# Side-chain preferences of a minibinder against ribosomal protein uL10

The target is protein uL10 of the large ribosomal subunit, from Lentisphaerota. The site is mostly helical, combining a stretch rich in leucine and valine with a neighbouring surface of strands, loops and helices that carries several acidic residues. The binder is a 71-residue miniprotein with two helices.

Target sequence: MRNEKHFLVKQISDMIGNADYVYFISFAGLTVKDFSELRNQLAAQNAVCHVLKNTLIKKAGEALKIEGLETIDFTQGTALVAGKGDCSAAAKVLAEFGKKNDKVAAKGGYMDGAVLSPAEVGSLAELPSKPVLQAMLLGVLQAPSRNLVTVLNAKAASILNVLNAYKEKVEKQ

Starting binder: DDDDEEKFSKERLELVLEAMDEVHERFEEELDEMEEREKGTPKAKDVKKARAKFRVFFINFKRMIREMMNQ

The two are predicted to dock like this:
């Protein structure tokens, strides 16, 4: 690898490493006007969008030793969304924009050492807000040690509105 | 008083991480059973969505705890 590509790979690696979350998205065929609107909506959520070469993204992932990055479809054009703070807010922007324009879709993501599938990025949009998650965590941290598993089961089950039968089974335990 | 409300010991945070792993494993086992039972039915989408939602839920909880441990 030439020194110029090494610097670009390092810049991408730093971008991924300094972010609280990263989303990889498709955008092929998106107009300049629509892409500018997407950037603005993401910027309102403290997320920056960069169009990057797929080979450089893969090299950055190798440098960071990210396991599972090969599961992400790095073909066609890829934009990297890197942000700080509330990952759910940025995921909601992508989901809402994708409803209006099918040229924008998540290919996957990376957060806290874990590679995310497109379905998991979509699920981030449906998660409770960060303050709600923080309140749940504080409740768990304050529970007596003997009750931790039971309290965690109850908190986790409360987000399972779609699987009523499973929720009922967990609550009987 | 205020410090106790804002900080938890490393031992407490580690105990909660262990409990999270146990609970996540239990949910994965239940989802594996549901996946087999609902294979080829419309509810298979619901099981896949629940698995994704649990995974990102626990990833976020663990991130919050790691941030607390590094403060």

Nothing here is measured in a laboratory: both the structures and the effects of edits are computed predictions. Each trial edits the parent, meaning the best binder so far, and is compared with it. Target residues are marked as such, and all others belong to the binder.

1. I65V+M68K is predicted to be neutral. In helix 2, the shorter V65 still rests on target L137, and K68 takes over methionine's contact with target L141, presumably through its aliphatic stem. V16 loses touch with target L141, and the starting design remains the parent.

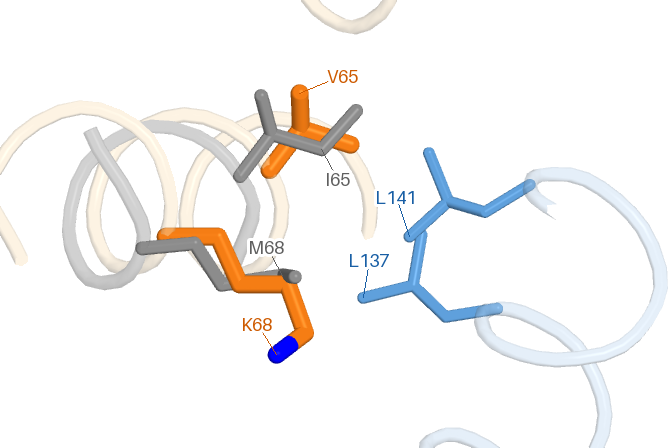
I65V+M68K beside target L137 and L141, with old side chains in gray, new ones in orange and target residues in blue. These views use one predicted model apiece and draw its polar contacts as dashes; the discussion ignores those that don't recur across predictions.

2. R12H+F27I+R63S gives a large predicted loss. In the parent, R12 hydrogen-bonds to target S145 and the backbone of target L141 and A143, F27 lies against target N153, A156, Y166 and V170, and R63 makes only glancing contacts. The variant cannot be placed reliably. Losing the reach of R12 is a plausible cause, but the edits are not separated.

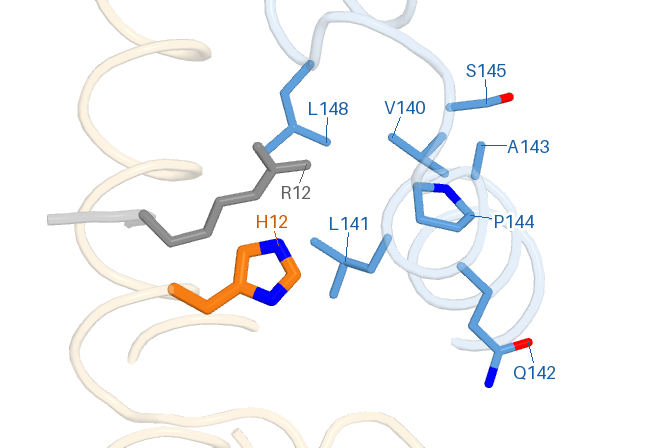
R12H beside target L141, A143, S145 and L148.

3. R55S+F61L ranks about level with the parent and is not kept. S55 hydrogen-bonds to target E120, replacing arginine's salt bridge there and its bond to the backbone of target V115. L61 retains target L133 but gives up target M136, L137 and L152. A new salt bridge from R63 to target D112 may compensate, or the lost contacts may matter little.

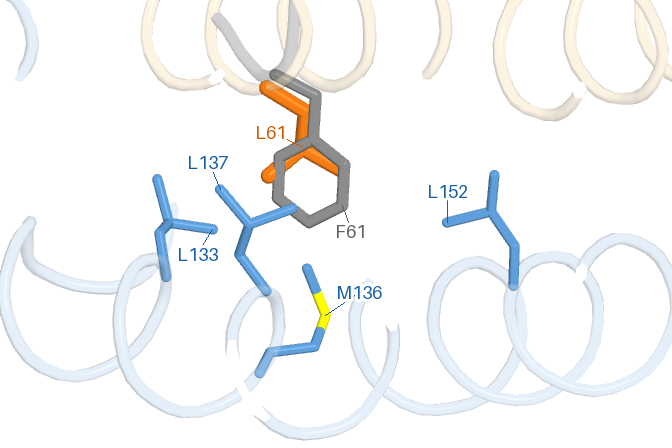
F61L among target L133, M136, L137 and L152.

4. F8Y+F61Q produces a large predicted gain and becomes the parent. The loop residue Y8 keeps target L141 but leaves target L138 and Q142, while Q61 retains only target M136 from phenylalanine's hydrophobic cluster. Elsewhere, R63 gains packing against target M111, and R66 against target D112. Helix 2 may settle better without the ring, although the contacts do not readily explain the gain or show which edit supplies it.

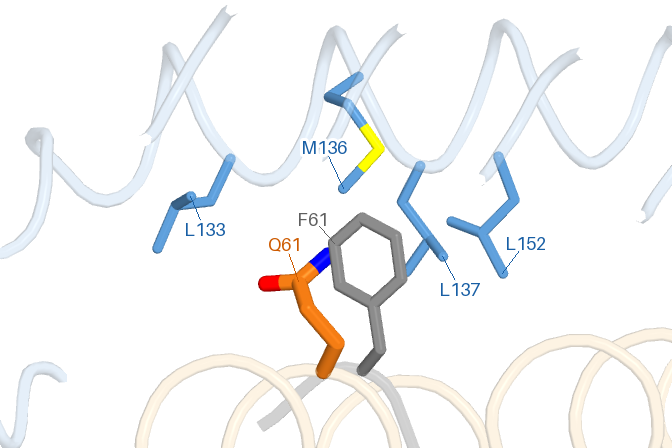
F61Q with target L133, M136, L137 and L152.

5. R12H+I59L is predicted to be strongly deleterious. H12 keeps the hydrogen bond to the backbone of target L141 but loses those to target A143 and S145, along with packing on target L148. L59 holds target A114 and releases target M111. Both variants carrying R12H fare badly, suggesting that histidine is too short to replace arginine's spread of hydrogen-bond donors.

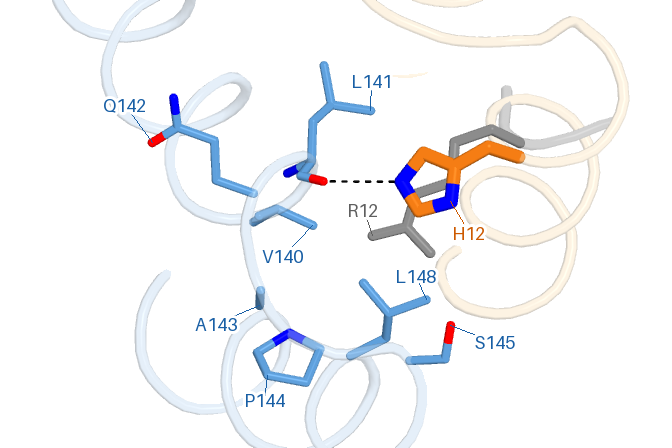
R12H against the target segment from V140 to S145, with target L148.

6. Y8I+Q61F ranks far worse. I8 still touches target L141, and the restored F61 reaches target M136, L137, V140 and L152, so broader hydrophobic contact does not ensure a better design. Because the same two positions change as in trial 4, the preference could be for tyrosine at 8, glutamine at 61, or both.

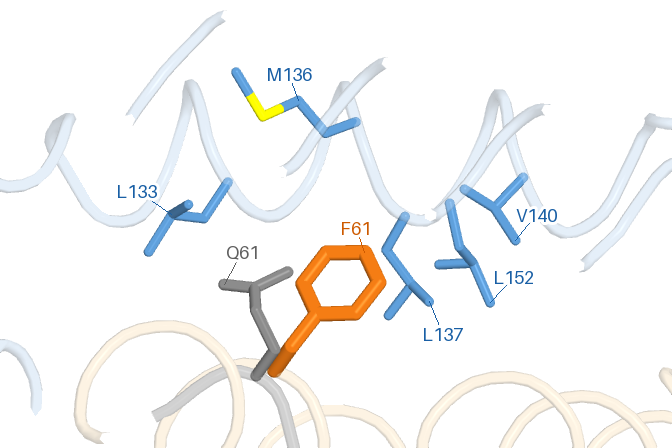
Q61F among target M136, L137, V140 and L152.

7. E22Q+F27I+V47I is a predicted loss. Q22 draws away from target V149, and I27 exchanges the ring's contacts with target N153, A156, A157 and L163 for target Y166. I47 newly reaches target L163. Looser packing along helix 1 may outweigh that addition, though no single edit can be blamed.

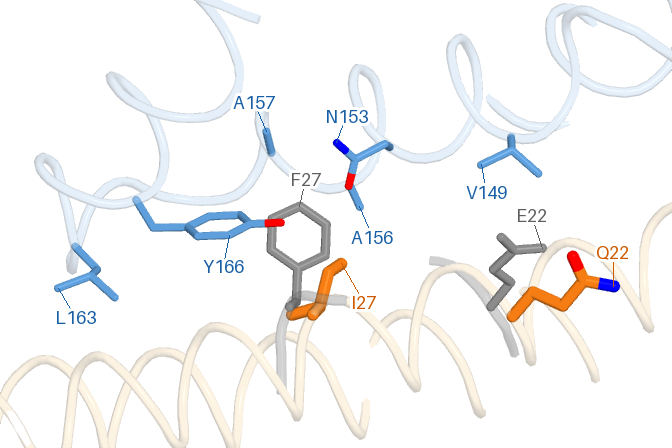
E22Q+F27I near target V149, N153, A156, L163 and Y166.

8. V23Q+R66H ranks far below the parent. Q23 gains a hydrogen bond to target N153 but loses target V149, while H66 replaces a salt bridge to target D112 with a hydrogen bond. Placing an amide beside target L152 may be costly, as may weakening the charge pairing at an acidic residue.

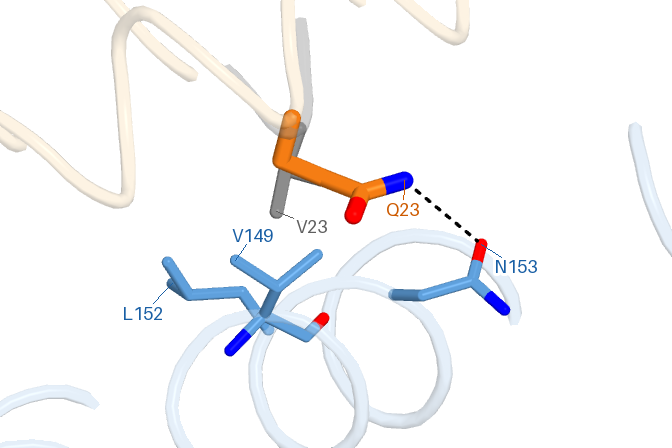
V23Q beside target V149, L152 and N153.

9. E30F+I59Q+M68F brings a large predicted loss. In the parent, E30 only grazes target L163, I59 sits on target M111 and A114, and M68 meets target L141. No dependable arrangement emerges for the variant, so a mismatch between polar Q59 and its nonpolar surroundings is conjecture, as is crowding by either new ring.

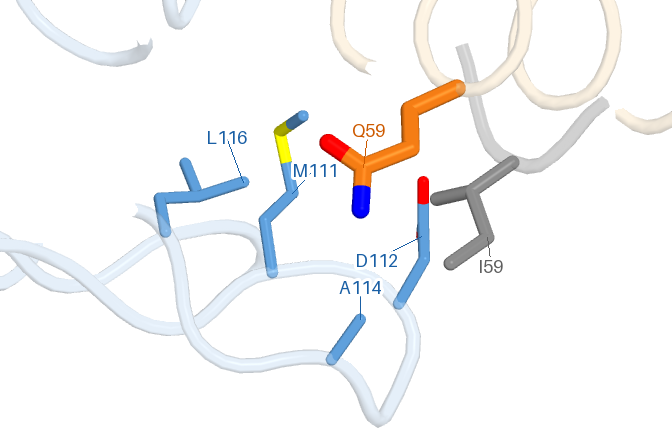
I59Q near target M111, D112, A114 and L116.

10. L15R+M64K is predicted to be strongly deleterious. L15 lies at the margin of the parent's interface, near target S145 and L148, whereas M64 presses against target Q134 and L137. The variant's position is uncertain, but burying a lysine charge where methionine fits is a reasonable suspect.

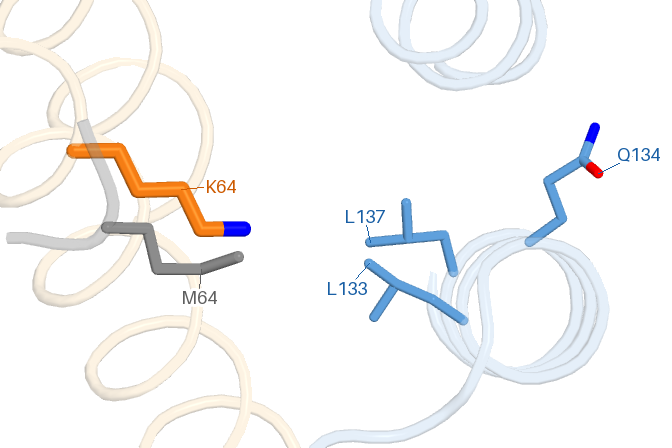
M64K beside target L133, Q134 and L137.

11. D46Q+K53T leaves the ranking essentially unchanged and is not carried forward. Q46 merely brushes target K167. T53 trades lysine's salt bridge with target E126 for a hydrogen bond to target S123 and contact with target L163, while F58 gains target L152 and A156. This salt bridge therefore appears replaceable.

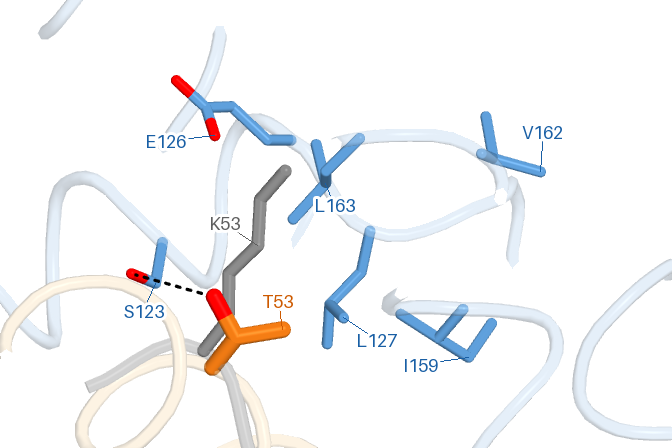
K53T with target S123, E126 and L163.

12. With E30Q+R63G, the design ranks far worse. The parent's E30 contributes little contact, but R63 lies against target D20, M111 and D112 and forms a salt bridge with the first. Glycine removes that side chain and tends to destabilize helices. Either effect could matter, although the modelled complex is too uncertain to tell.

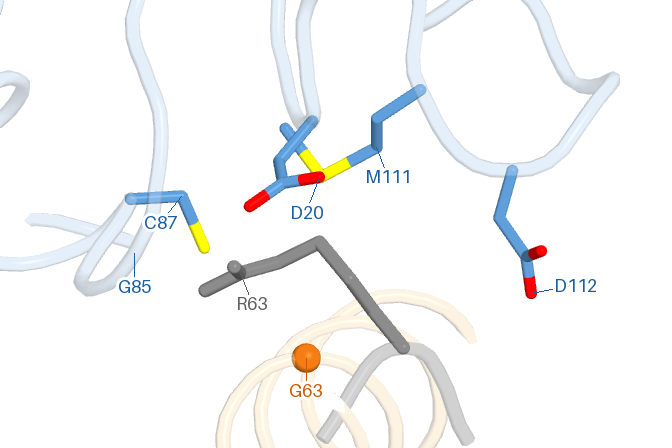
R63G near target D20, M111 and D112.

13. R26V+R55Y+N60K results in a large predicted loss. R26 and N60 touch the target only lightly in the parent, whereas R55 engages target E120 and the backbone of target V115. The variant has no trustworthy placement. Since serine at 55 is tolerated in trial 3, loss of arginine alone seems insufficient; tyrosine's bulk, a charge at 60 or the valine at 26 may contribute.

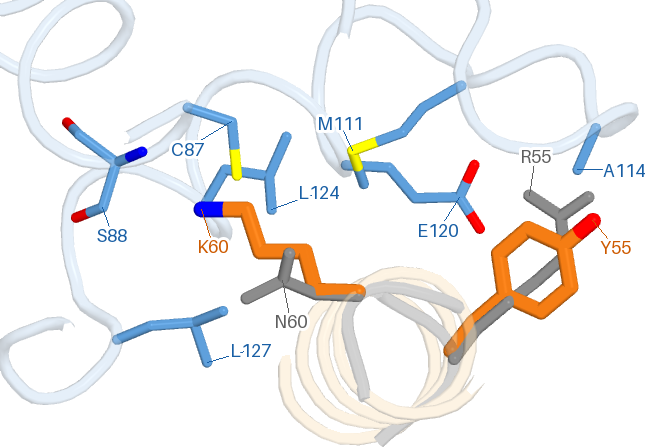
R55Y+N60K, with the variant laid onto the parent's pose, near target C87, M111, E120 and L124.

14. E22D+A52K is predicted to be highly deleterious. In the parent, E22 leans on target V149 and A52 on target E120. Aspartate may be too short for the first contact, and lysine too large for the second despite its complementary charge. Without a reliable structure of the variant, both remain inferences.

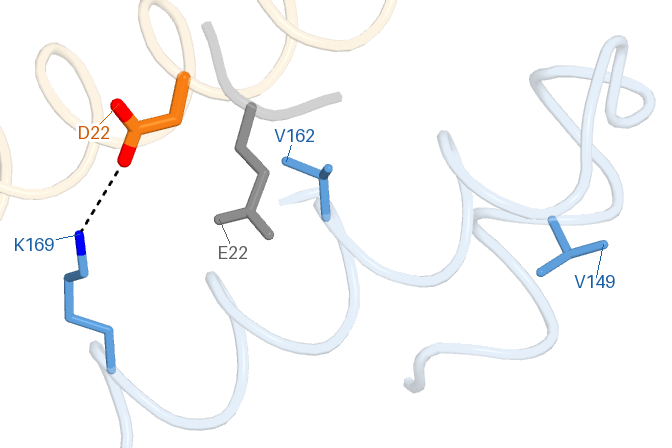
E22D with target V149, V162 and K169.

15. F27W+F54V+N60L is predicted to be beneficial and becomes the parent. W27 hydrogen-bonds to target N153 and spreads across target A156, A157, L160, V162 and L163. The smaller V54 withdraws from target L160, perhaps making room for the indole, while L60 turns a marginal position into packing against target C87 and L124. These changes look complementary, but their shares of the gain are unknown.

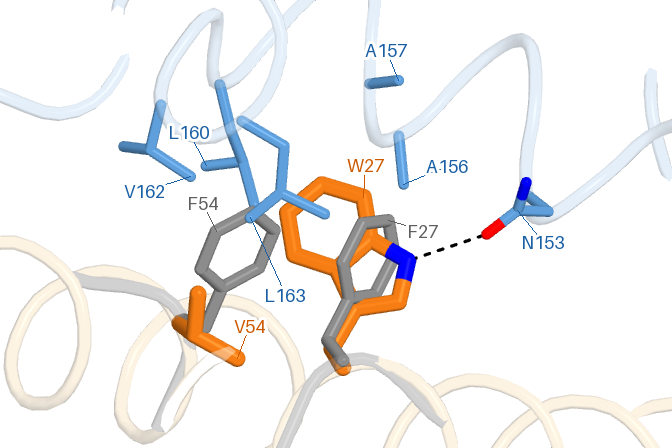
F27W+F54V beside target N153, A156, L160, V162 and L163.

16. L15T+F57W+L60F ranks worse. T15 remains peripheral. W57 gains target L127, K155 and I159 but loses target L133 and L160, and F60 exchanges target L124 for target K130 and L133. Enlarging two nearby side chains on helix 2 may disturb a fit that is already close.

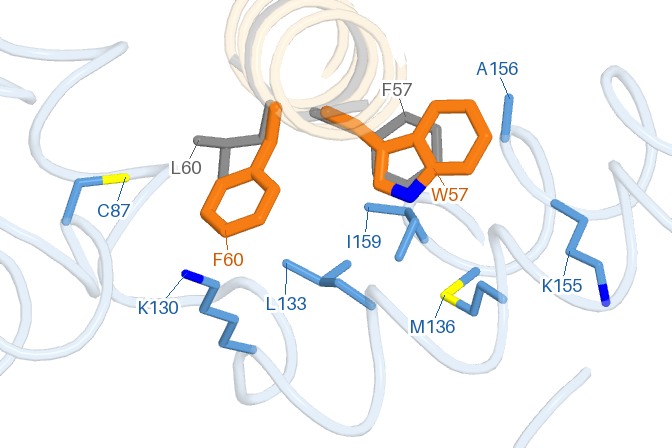
F57W+L60F among target C87, K130, L133, M136, K155 and I159.

17. R37Y+Q61T is predicted to be neutral, so the parent stands. Y37 loses arginine's hydrogen bond and packing with target Y166, and T61 contacts target L137 in place of target M136. The interaction at 37 seems dispensable, and position 61 appears to accept another polar residue.

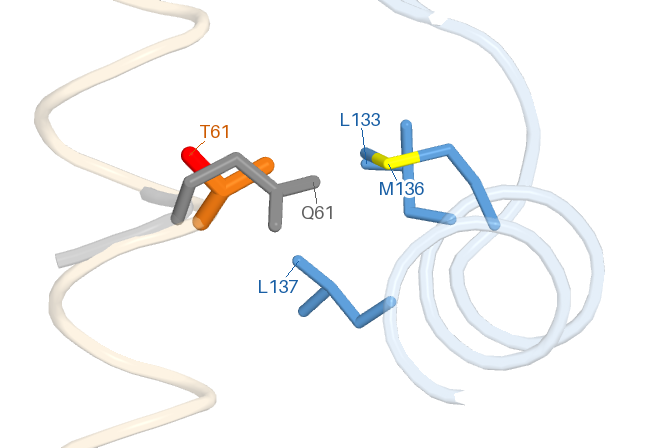
Q61T beside target L133, M136 and L137.

18. E5L+W27I+I59L ranks about the same and is not adopted. L5 adds a contact with target L138, and L59 preserves the one with target M111. I27 gives up tryptophan's hydrogen bond and broad packing, touching target Y166 instead. The contact at 5, together with new ones from M34 and A50 to target L163, may offset this, so tryptophan is not evidently essential.

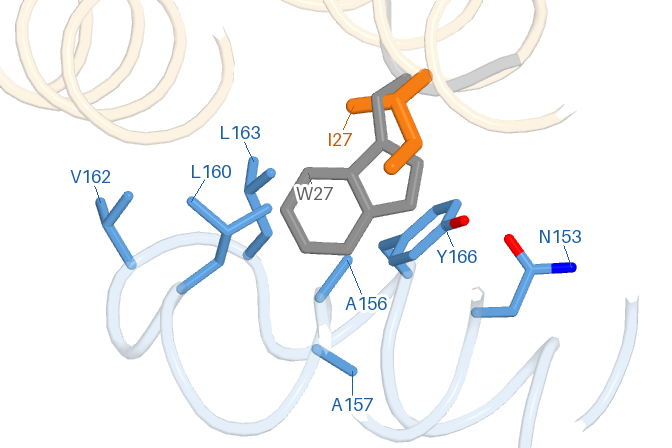
W27I near target N153, A156, L160, L163 and Y166.

The best design overall comes from trial 15. It carries F8Y+F27W+F54V+N60L+F61Q, ranks far better than the start and has a confidently predicted interface.

Final binder: DDDDEEKYSKERLELVLEAMDEVHERWEEELDEMEEREKGTPKAKDVKKARAKVRVFFILQKRMIREMMNQ

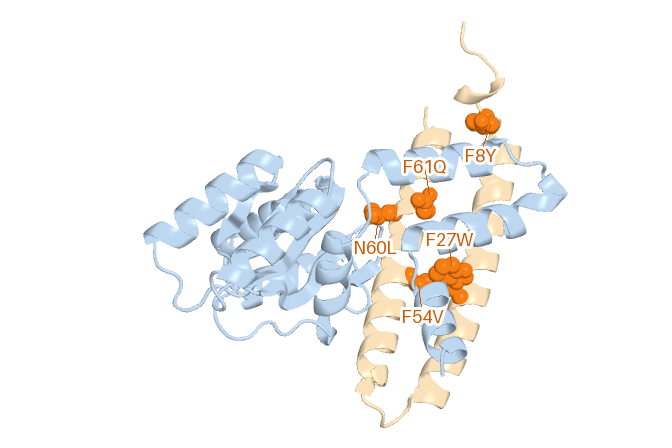
The final complex, with the target in pale blue, the binder in pale orange and side chains that differ from the start as orange spheres.

Along helix 1, the predictions favor arginine at 12, donating hydrogen bonds to target L141, A143 and S145, followed by nonpolar residues at 16, 19, 20 and 23 against target L148, V149 and L152. Tryptophan at 27 extends this surface toward target L163 and is favored in combination with valine at 54 and leucine at 60. Tyrosine at 8 is likewise favored together with a polar residue at 61, either glutamine or threonine.

Along helix 2, the predictions favor phenylalanine at 57, aliphatic residues at 59 and 60, and methionine at 64, covering target M111, L124, L133, M136 and L137. Arginines at 63 and 66 are best retained, with R63 facing target D20 and D112. Positions 37, 53 and 65 appear more permissive.

The changes to avoid are inferred from combined edits: shortening the arginines at 12, 63 or 66, placing polar or charged groups at 23, 59 or 64, and adding bulk at 52 or at 57 and 60 together. In these predictions, a side chain's size and chemical fit are better guides than the sheer extent of its contacts.